# Fitting a nanobody to an MqsA family antitoxin

How do you hold on to a surface that mixes oily side chains with charged ones? At this site, leucines, valines and tyrosines lie among glutamates and an arginine, spread over strands, loops and helices. A binder has to cover the nonpolar parts while leaving the polar groups in contact with either a partner or water.

Our target is a bacterial type II toxin-antitoxin system antitoxin of the MqsA family: MECVICKHGTTRSDFVTVTLERDNFIVILKQVPADICQNCGEYYLSESVTAEVLQKAEDAVNKGAEVEIIRYVA

Our starting binder is a nanobody of 117 residues: QVQLAESGGGLVQPGGSLRLSCSASGGTDGIQMMGWYRQAPGKQRELVASIGMGEGGLTNYADSVKGRFTISRDNVEKRVYLEMNNLKPEDTAVYYCNAFRLNKEYWGQGTQVTVSS

A model of the two together, with the target as the first chain:
């Protein structure tokens, strides 16, 4: 798959750590499925994975903790 | 840098309707998801609705707005709309447009929605 960011590389499937910052809250999601560009090293998530990441981040913010580390679940 | 511009907020009576619009600019290639969050005074920002910006166009809604709010998109112009019907005083909040692009979230400045008699 051609990288949509640099337009010079191909992507490969792997797992990444996604860090989201919301006001006074940091959510770290580990083992998130992603496509990683072999040229520039940027990664991006599929539409369904993105929706799930953002939902998990929303759930974490609602707990009121300042930092939460979550495994995505393969 | 993705920039988001919201419009359509305002004051409305209970049971009324509003339609919010958000447009994205500034490097919109690679936007994966757009949506709406809201924050009432003294409360945390919460997801209202989101829509995928890929081929699928997957939607997600908070339970509190299902059946009343509809999110839609113009994927060519990178715009999203939130049609809000049967509005309640509990919907009073600042509504923020959100975009997720390449592992980063981007936020608009917010538009006030007030539902009051």
């Amino acid at each position: 798959m051609e990288c949509v960011i640099c337009k010079h590389g191909t992507t490969r499937s792997d797992f990444v750590t996604v860090t989201l910052e919301r006001d006074n809250f940091i959510v770290i999601l580990k083992q998130v499925p992603a496509d990683i560009c072999q040229n520039c090293g940027e990664y991006y998530l599929s539409e369904s994975v993105t929706a799930e990441v953002l939902q998990k981040a929303e759930d974490a913010v609602n707990k009121g903790a300042e930092v939460e580390i979550i495994r995505y679940v393969a | 840098q993705v920039q988001l511009a919201e419009s359509g907020g305002g004051l409305v009576q209970p049971g009324g309707s509003l339609r919010l619009s958000c447009s994205a600019s500034g490097g919109t290639d690679g936007i994966q998801m757009m949506g709406w969050y809201r924050q009432a005074p003294g409360k945390q920002r919460e997801l209202v609705a989101s829509i995928g910006m890929g081929e699928g166009g997957l939607t997600n809604y908070a339970d509190s707005v299902k059946g009343r709010f509809t999110i839609s998109r113009d994927n060519v112009e990178k715009r999203v709309y939130l049609e809000m019907n049967n509005l309640k005083p509990e919907d009073t909040a600042v509504y923020y447009c959100n975009a997720f692009r390449l592992n980063k979230e981007y936020w608009g400045q917010g538009t006030q929605v007030t539902v009051s008699s």

Every structure and binding effect we look at comes from computation, with no measurement behind it. Numbering runs sequentially along each chain, rather than by an antibody scheme.

The nanobody reaches the target through its three binding loops, CDR1 to CDR3, and part of its framework. All substitutions are in the nanobody. We compare each mutant with the baseline, the best design so far, which at first is the starting sequence.

## Asp29 to Glu, Phe100 to Thr

This pair is predicted to diminish binding. In the baseline, Asp29 in CDR1 forms a salt bridge with target Lys7, and Phe100 in CDR3 rests against target Leu20, Leu45, Thr50 and Leu54. The mutant cannot be placed reliably on the target. Glutamate keeps the charge, whereas threonine covers far less nonpolar surface than a phenyl ring, so we might suspect position 100, though neither substitution is tested alone.

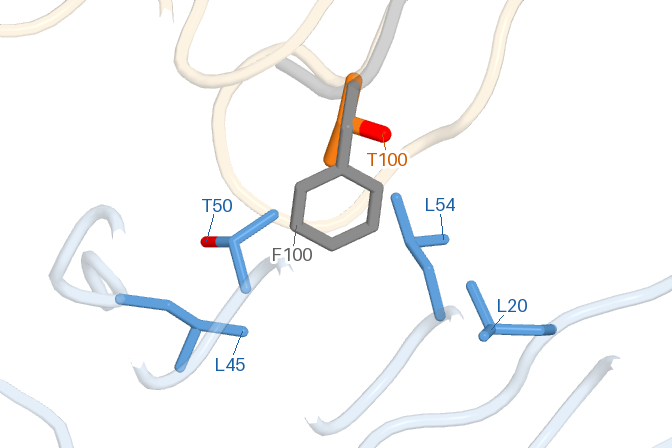
Phe100 to Thr beside target Leu20, Leu45, Thr50 and Leu54, with the old side chain gray, the new one orange and the target's residues blue. Here and below, any dashes link polar atoms that lie close in one sampled model; only those that persist from model to model count as bonds in the text.

## Glu55 to Gly, Gly56 to Ser

Predicted binding hardly moves with these CDR2 substitutions. Glu55 only grazes target Glu47, while the glycine replacing it makes a backbone hydrogen bond there. Ser56 hydrogen bonds to Glu47, as the backbone of Gly56 did. However, the nanobody's Leu58 loses its own bond to that glutamate, so the loop seems merely to redistribute its contacts. We keep the baseline.

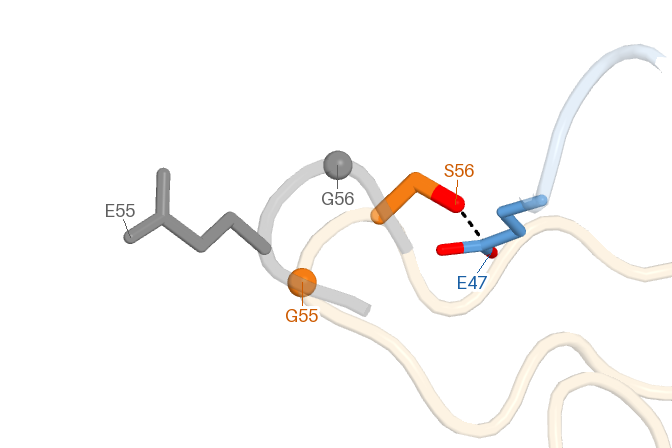
Glu55 to Gly and Gly56 to Ser near target Glu47.

## Gly56 to Ser, Glu105 to Leu

Here predicted binding is about the same as the baseline's. Ser56 only brushes target Glu47. In CDR3, Glu105 lies against target Leu20, Arg22 and Leu54 and forms a salt bridge with the arginine; leucine loses the bridge and makes only faint contacts. The link from Asp29 to target Lys7 goes too. The contacts don't explain why these losses cost so little, and we adopt neither substitution.

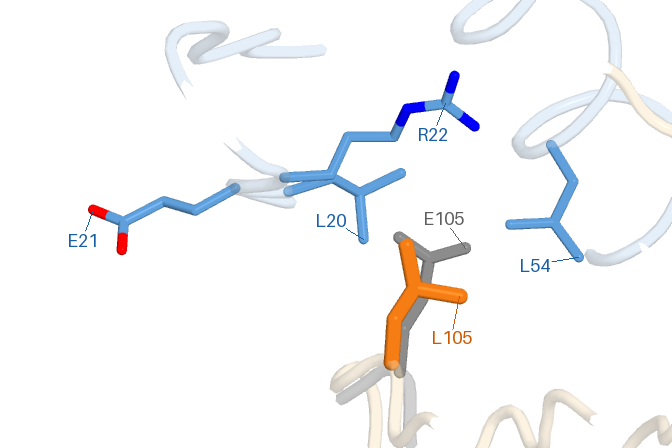
Glu105 to Leu near target Leu20, Glu21, Arg22 and Leu54.

## Ile31 to Leu

Exchanging these isomers in CDR1 leaves predicted binding essentially unchanged. Neither side chain keeps steady contact with the target. In the framework, Gln44 gains a hydrogen bond to the backbone of target Asn62, while Arg45 approaches the like charge of target Arg22. Ile31 stays.

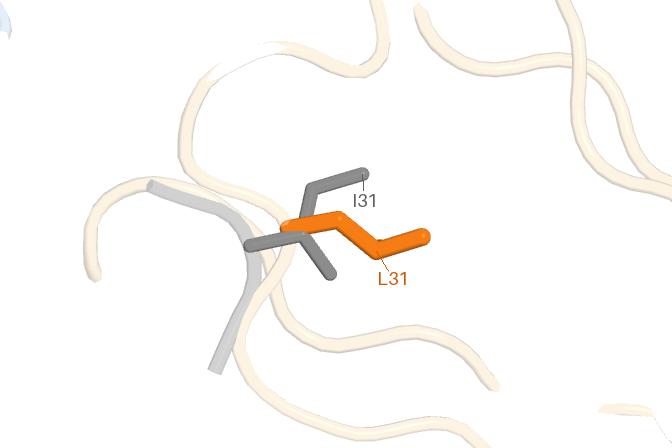
Ile31 to Leu, with no target residue close enough to be drawn.

## Gly54 to Gln, Leu102 to Lys, Glu105 to Asp

Together, these three are predicted to boost binding. Gly54 scarcely reaches target Glu47, but Gln54 makes a backbone hydrogen bond to it, and so now does neighboring Glu55. In CDR3, Lys102 trades leucine's contact with target Ile5 for a light touch on Glu42, and the shorter Asp105 keeps the salt bridge to target Arg22.

Framework Arg45 also pairs with target Glu58, although some other contacts lapse. A better-anchored CDR2 may contribute, but we cannot divide the credit. All three enter the baseline.

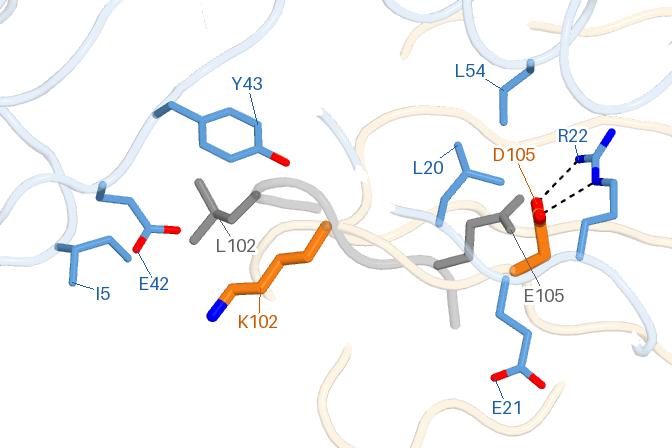
Glu105 to Asp and Leu102 to Lys, with target residues including Ile5, Arg22 and Glu42.

## Gly52 to Thr, Leu58 to Trp

The prediction is that this CDR2 pair sharply diminishes binding. Gly52 sits at the edge of contact with target Glu47. Leu58 bonds to that residue through its backbone and nestles against both it and target Ser48. No convincing arrangement emerges for the mutant. Both substitutions add bulk, so crowding is plausible, and we retain the baseline.

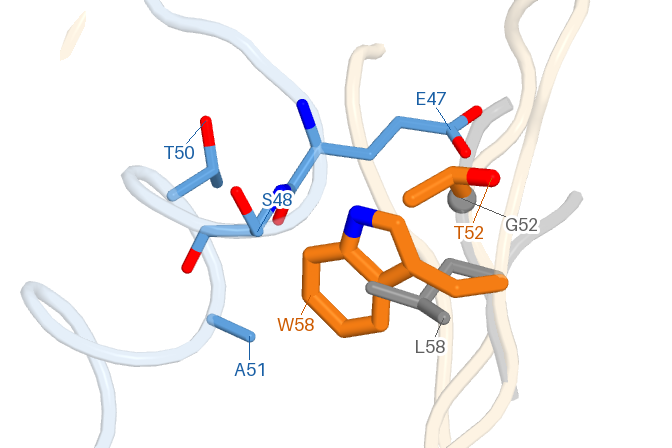
Leu58 to Trp and Gly52 to Thr, laid onto the baseline's pose near target Glu47, Ser48, Thr50 and Ala51.

## Met33 to Tyr, Asn98 to Gln, Asn103 to Tyr

We see a large predicted drop in binding for this trio. Met33 in CDR1 normally lies along the target helix at Thr50, Ala51 and Leu54. In CDR3, Asn98 just skims target Arg22, while Asn103 hydrogen bonds with target Thr19, Glu21 and Tyr43. The mutant's position is too uncertain to read, and from this result alone we cannot single out a cause.

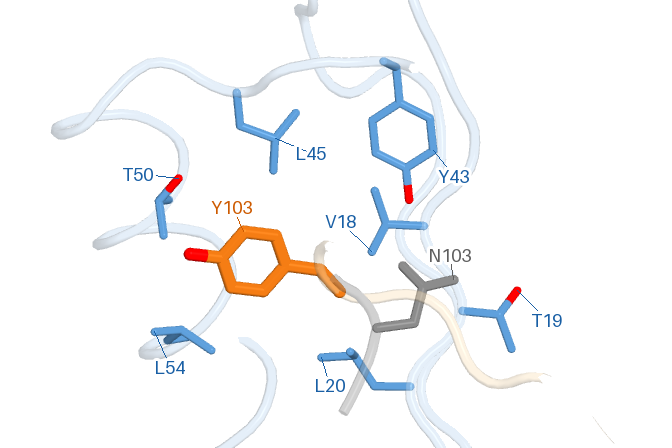
Asn103 to Tyr among target residues including Thr19, Leu20 and Tyr43.

## Met33 to Tyr

On its own, this substitution is predicted to diminish binding greatly, again without a dependable pose. It would therefore suffice to account for the previous result, which leaves those other two substitutions unjudged. Methionine is slender and flexible, and can mold itself to target Thr50, Ala51 and Leu54. A rigid ring tipped with a hydroxyl probably cannot. Met33 remains.

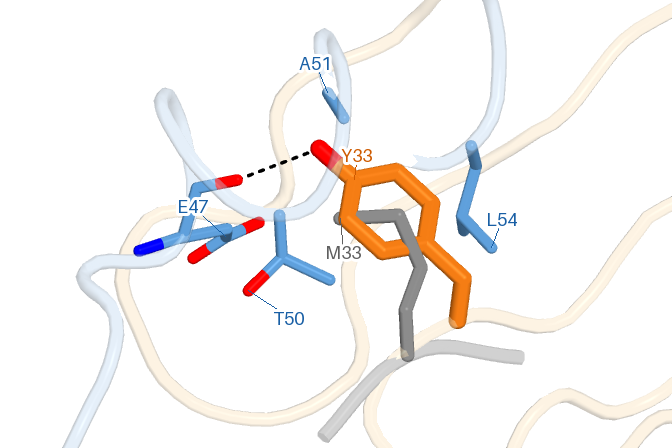
Met33 to Tyr facing target Glu47, Thr50, Ala51 and Leu54.

## Met33 to Val, Asp105 to Trp

Predicted binding falls steeply with this combination, and the complex has no well-defined arrangement. Valine is nonpolar, but short and branched, and may not cover the helix as Met33 does. Tryptophan removes the charge that pairs Asp105 with target Arg22. Since the earlier Leu105 mutant tolerates losing that charge, tryptophan's bulk or valine's shape seems the likelier problem. The baseline stands.

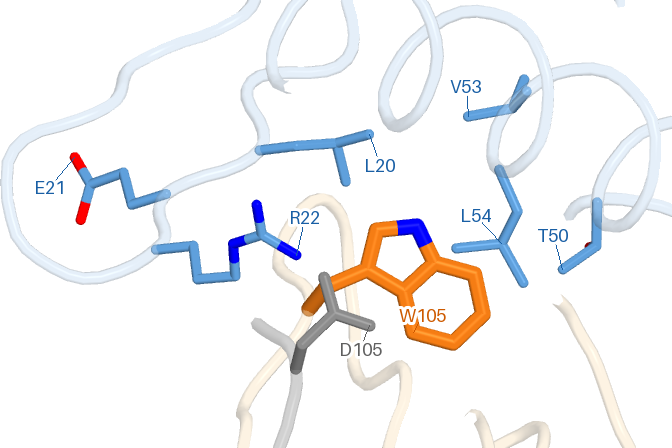
Asp105 to Trp near target residues including Leu20, Arg22 and Leu54.

## Gly56 to Met, Leu58 to Gly

These two are predicted to diminish binding. Met56 actually gains contact with target Glu47, including a backbone hydrogen bond. Gly58 keeps its backbone bond too, but has no side chain to lay against target Glu47 and Ser48, and the nanobody's Glu55 lets go of Glu47. We can tentatively infer that backbone bonds do not replace the packing at position 58. Neither substitution is kept.

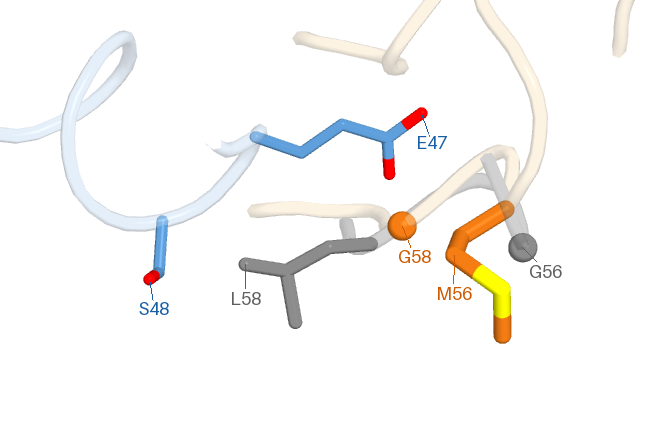
Leu58 to Gly and Gly56 to Met beside target Glu47 and Ser48.

## Gln32 to Ser, Asn103 to Ile

This mutant is predicted to boost binding. In CDR1, Gln32 has only glancing contact with target Leu45 and Thr50, whereas the small Ser32 sits against Thr50 and hydrogen bonds to it. Ile103 gives up asparagine's hydrogen bonds and settles against target Val16, Tyr43 and Leu45, a patch that suits a hydrocarbon side chain.

CDR2 gains bonds to target Glu47, and framework Arg45 loses both its repulsive and its attractive charge contact. Either substitution could drive the gain, and we carry both forward.

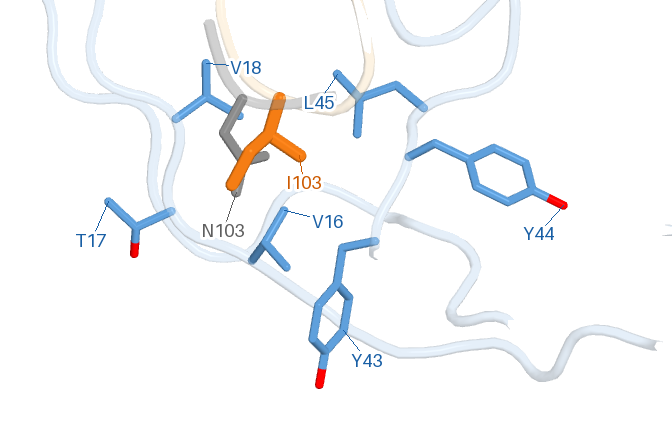
Asn103 to Ile near target Val16, Tyr43 and Leu45, with the old binder laid onto the new pose.

## Ser32 to Tyr, Leu58 to Arg

Binding is predicted to diminish severely here, and no trustworthy pose results. Tyrosine has a hydroxyl, but much farther out than the one Ser32 offers target Thr50. Arginine might seem a natural partner for target Glu47, yet it replaces Leu58's compact packing with a long, charged chain. Either could disrupt the fit, so we leave both behind.

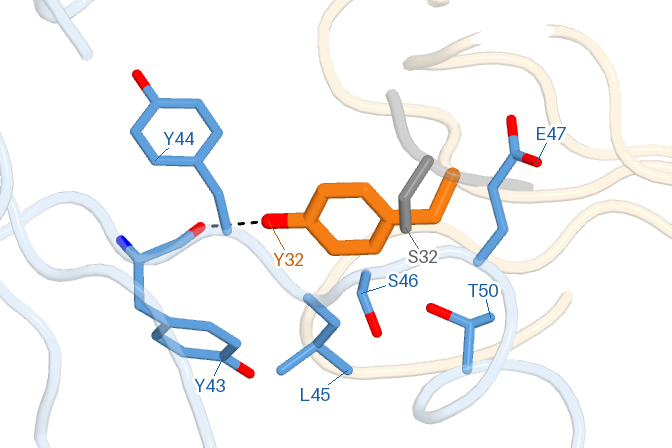
Ser32 to Tyr near target residues including Leu45, Glu47 and Thr50.

## Leu58 to Ile

This single substitution is predicted to boost binding. Isoleucine keeps leucine's backbone hydrogen bond to target Glu47 and its packing against Glu47 and Ser48. What is new is a contact between the nanobody's Gln54 and target Ser46. Branching nearer the backbone may seat the loop better, though the contacts do not establish that. Ile58 joins the baseline.

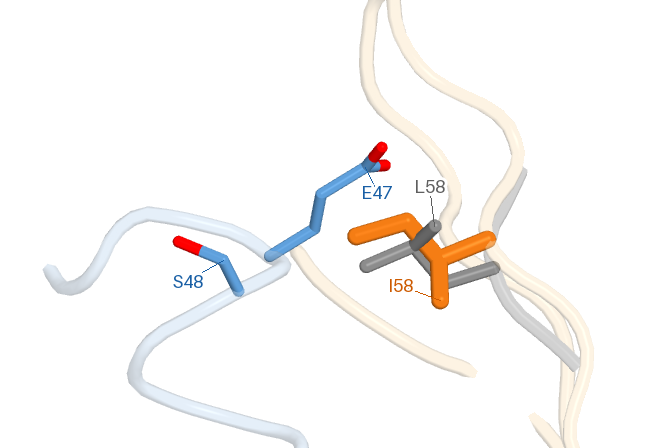
Leu58 to Ile against target Glu47 and Ser48.

## Gly56 to Lys, Asp105 to Glu

The computed effect of this pair is a boost in binding. Lys56 preserves glycine's backbone bond to target Glu47; its positive charge may suit that neighborhood, but no salt bridge appears. Glu105 maintains the bridge to target Arg22 and, being longer than aspartate, also reaches Leu20 and Leu54. That added packing is a plausible contributor. We keep both, returning position 105 to its starting residue.

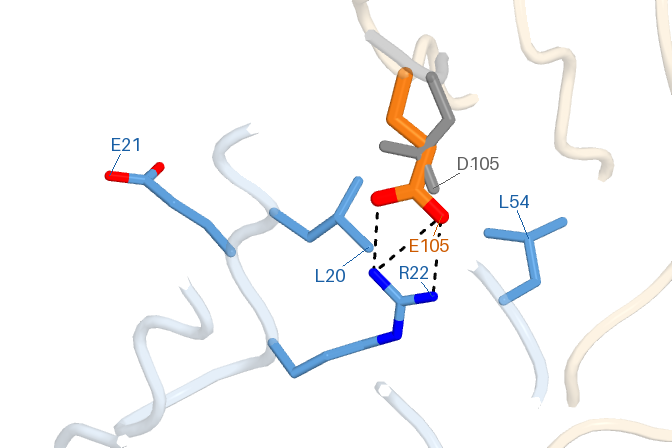
Asp105 to Glu beside target Leu20, Glu21, Arg22 and Leu54.

## Gly52 to Leu, Gly57 to Leu

These two leucines are predicted to diminish binding drastically. In the baseline, Gly52 lightly touches target Glu47 and Gly57 bonds to it through the backbone; the mutant cannot be positioned with any certainty. Glycine permits tight turns and close approach, which leucine may obstruct. Both mutants that enlarge position 52 fare badly, although each carries a second substitution. The baseline holds.

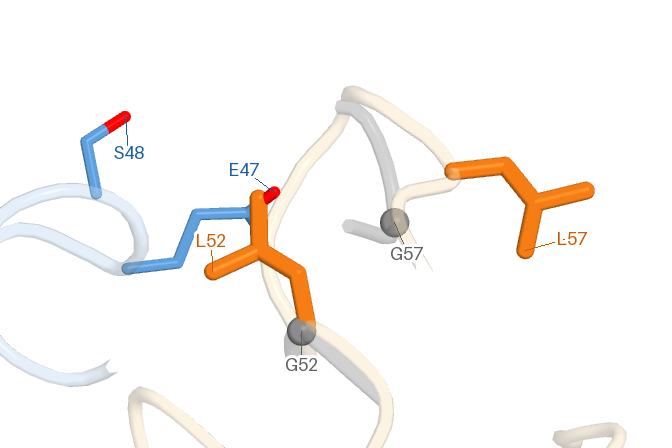
Gly52 to Leu and Gly57 to Leu, laid onto the baseline's pose near target Glu47 and Ser48.

## Gly57 to Lys

This substitution makes little difference to predicted binding. Lys57 retains the backbone bond to target Glu47, while Lys56 loses its own and Met33 slips off target Leu54. So position 57 can accept a long side chain, which shifts suspicion for the previous result toward position 52. With nothing gained, we keep Gly57.

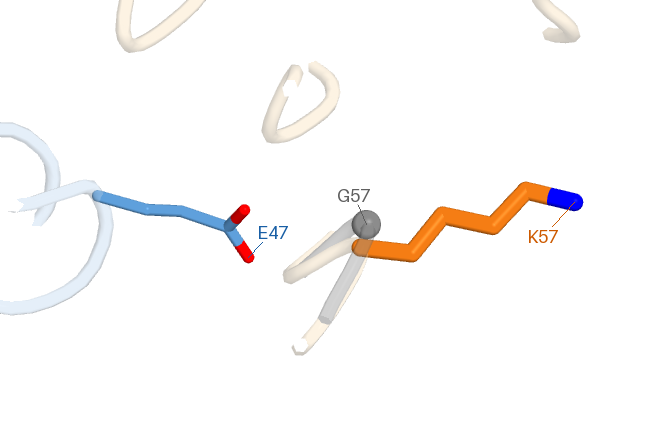
Gly57 to Lys near target Glu47.

## Gln54 to Gly, Ile58 to Phe

A large decline in binding is predicted for this mutant, whose placement is unresolved. In the baseline, Gln54 hydrogen bonds to the backbone of target Leu45 and Glu47 and lies against Ser46. Glycine removes the side chain that does this, while phenylalanine puts a broad ring where Ile58 meets target Glu47 and Ser48. Lost bonds, crowding or both could be responsible. We take neither forward.

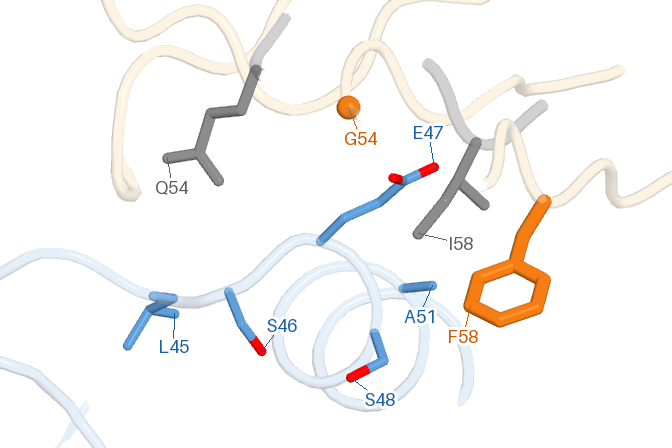
Ile58 to Phe and Gln54 to Gly, with target Leu45, Ser46, Glu47, Ser48 and Ala51.

## Ser32 to Gln, Lys102 to Leu

Restoring these two starting residues is predicted to diminish binding. Gln32 still touches target Thr50, but hydrogen bonds to the backbone of Leu45 instead, and the nanobody's Gln54 loses its bond there, so the two glutamines may compete. In this baseline, Lys102 lies against target Ile5, Glu42 and Tyr44 and forms a salt bridge with Glu42. Leucine keeps only the Ile5 contact. Both losses could matter, and the baseline stays.

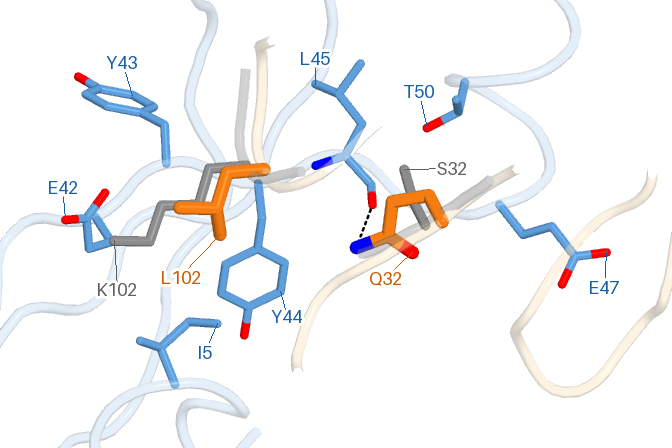
Lys102 to Leu and Ser32 to Gln, with target residues including Ile5, Glu42, Tyr44, Leu45 and Thr50.

## The resulting design

The best design overall is the baseline reached with Gly56 to Lys and Asp105 to Glu: QVQLAESGGGLVQPGGSLRLSCSASGGTDGISMMGWYRQAPGKQRELVASIGMQEKGITNYADSVKGRFTISRDNVEKRVYLEMNNLKPEDTAVYYCNAFRKIKEYWGQGTQVTVSS

It differs from the start by Gln32 to Ser, Gly54 to Gln, Gly56 to Lys, Leu58 to Ile, Leu102 to Lys and Asn103 to Ile. It is predicted to bind far better, with a confidently modelled interface.

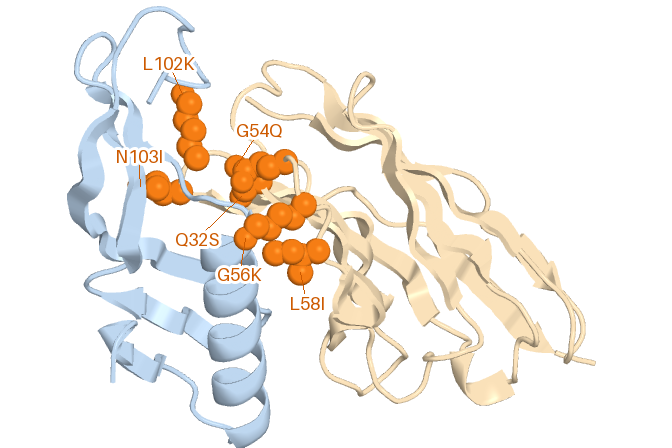
The whole final complex, with the target pale blue, the binder pale orange and the side chains that differ from the start as orange spheres.

## What this target asks of a binder

The predictions favor a CDR2 that wraps its backbone around target Glu47, with glutamine at 54 reaching the target's backbone and a medium-sized aliphatic residue at 58, isoleucine ahead of leucine. Positions 56 and 57 are more forgiving.

Against the target helix, they favor a small hydrogen-bonding serine at 32 and a flexible methionine at 33. In CDR3, the best model has Phe100 covering target Val18, Leu45 and Thr50, and Ile103 against target Tyr43. Lys102 and Glu105 combine packing with salt bridges to target Glu42 and Arg22, while framework Tyr37, Gln39 and Trp107 meet target Arg22 and Asp23.

The clearest thing to avoid is tyrosine at 33. On the evidence of combined substitutions, the predictions also discourage enlarging Gly52, shrinking Phe100, stripping the side chain from 54 or 58, putting a bulky aromatic at 32, 58 or 105, and placing arginine at 58.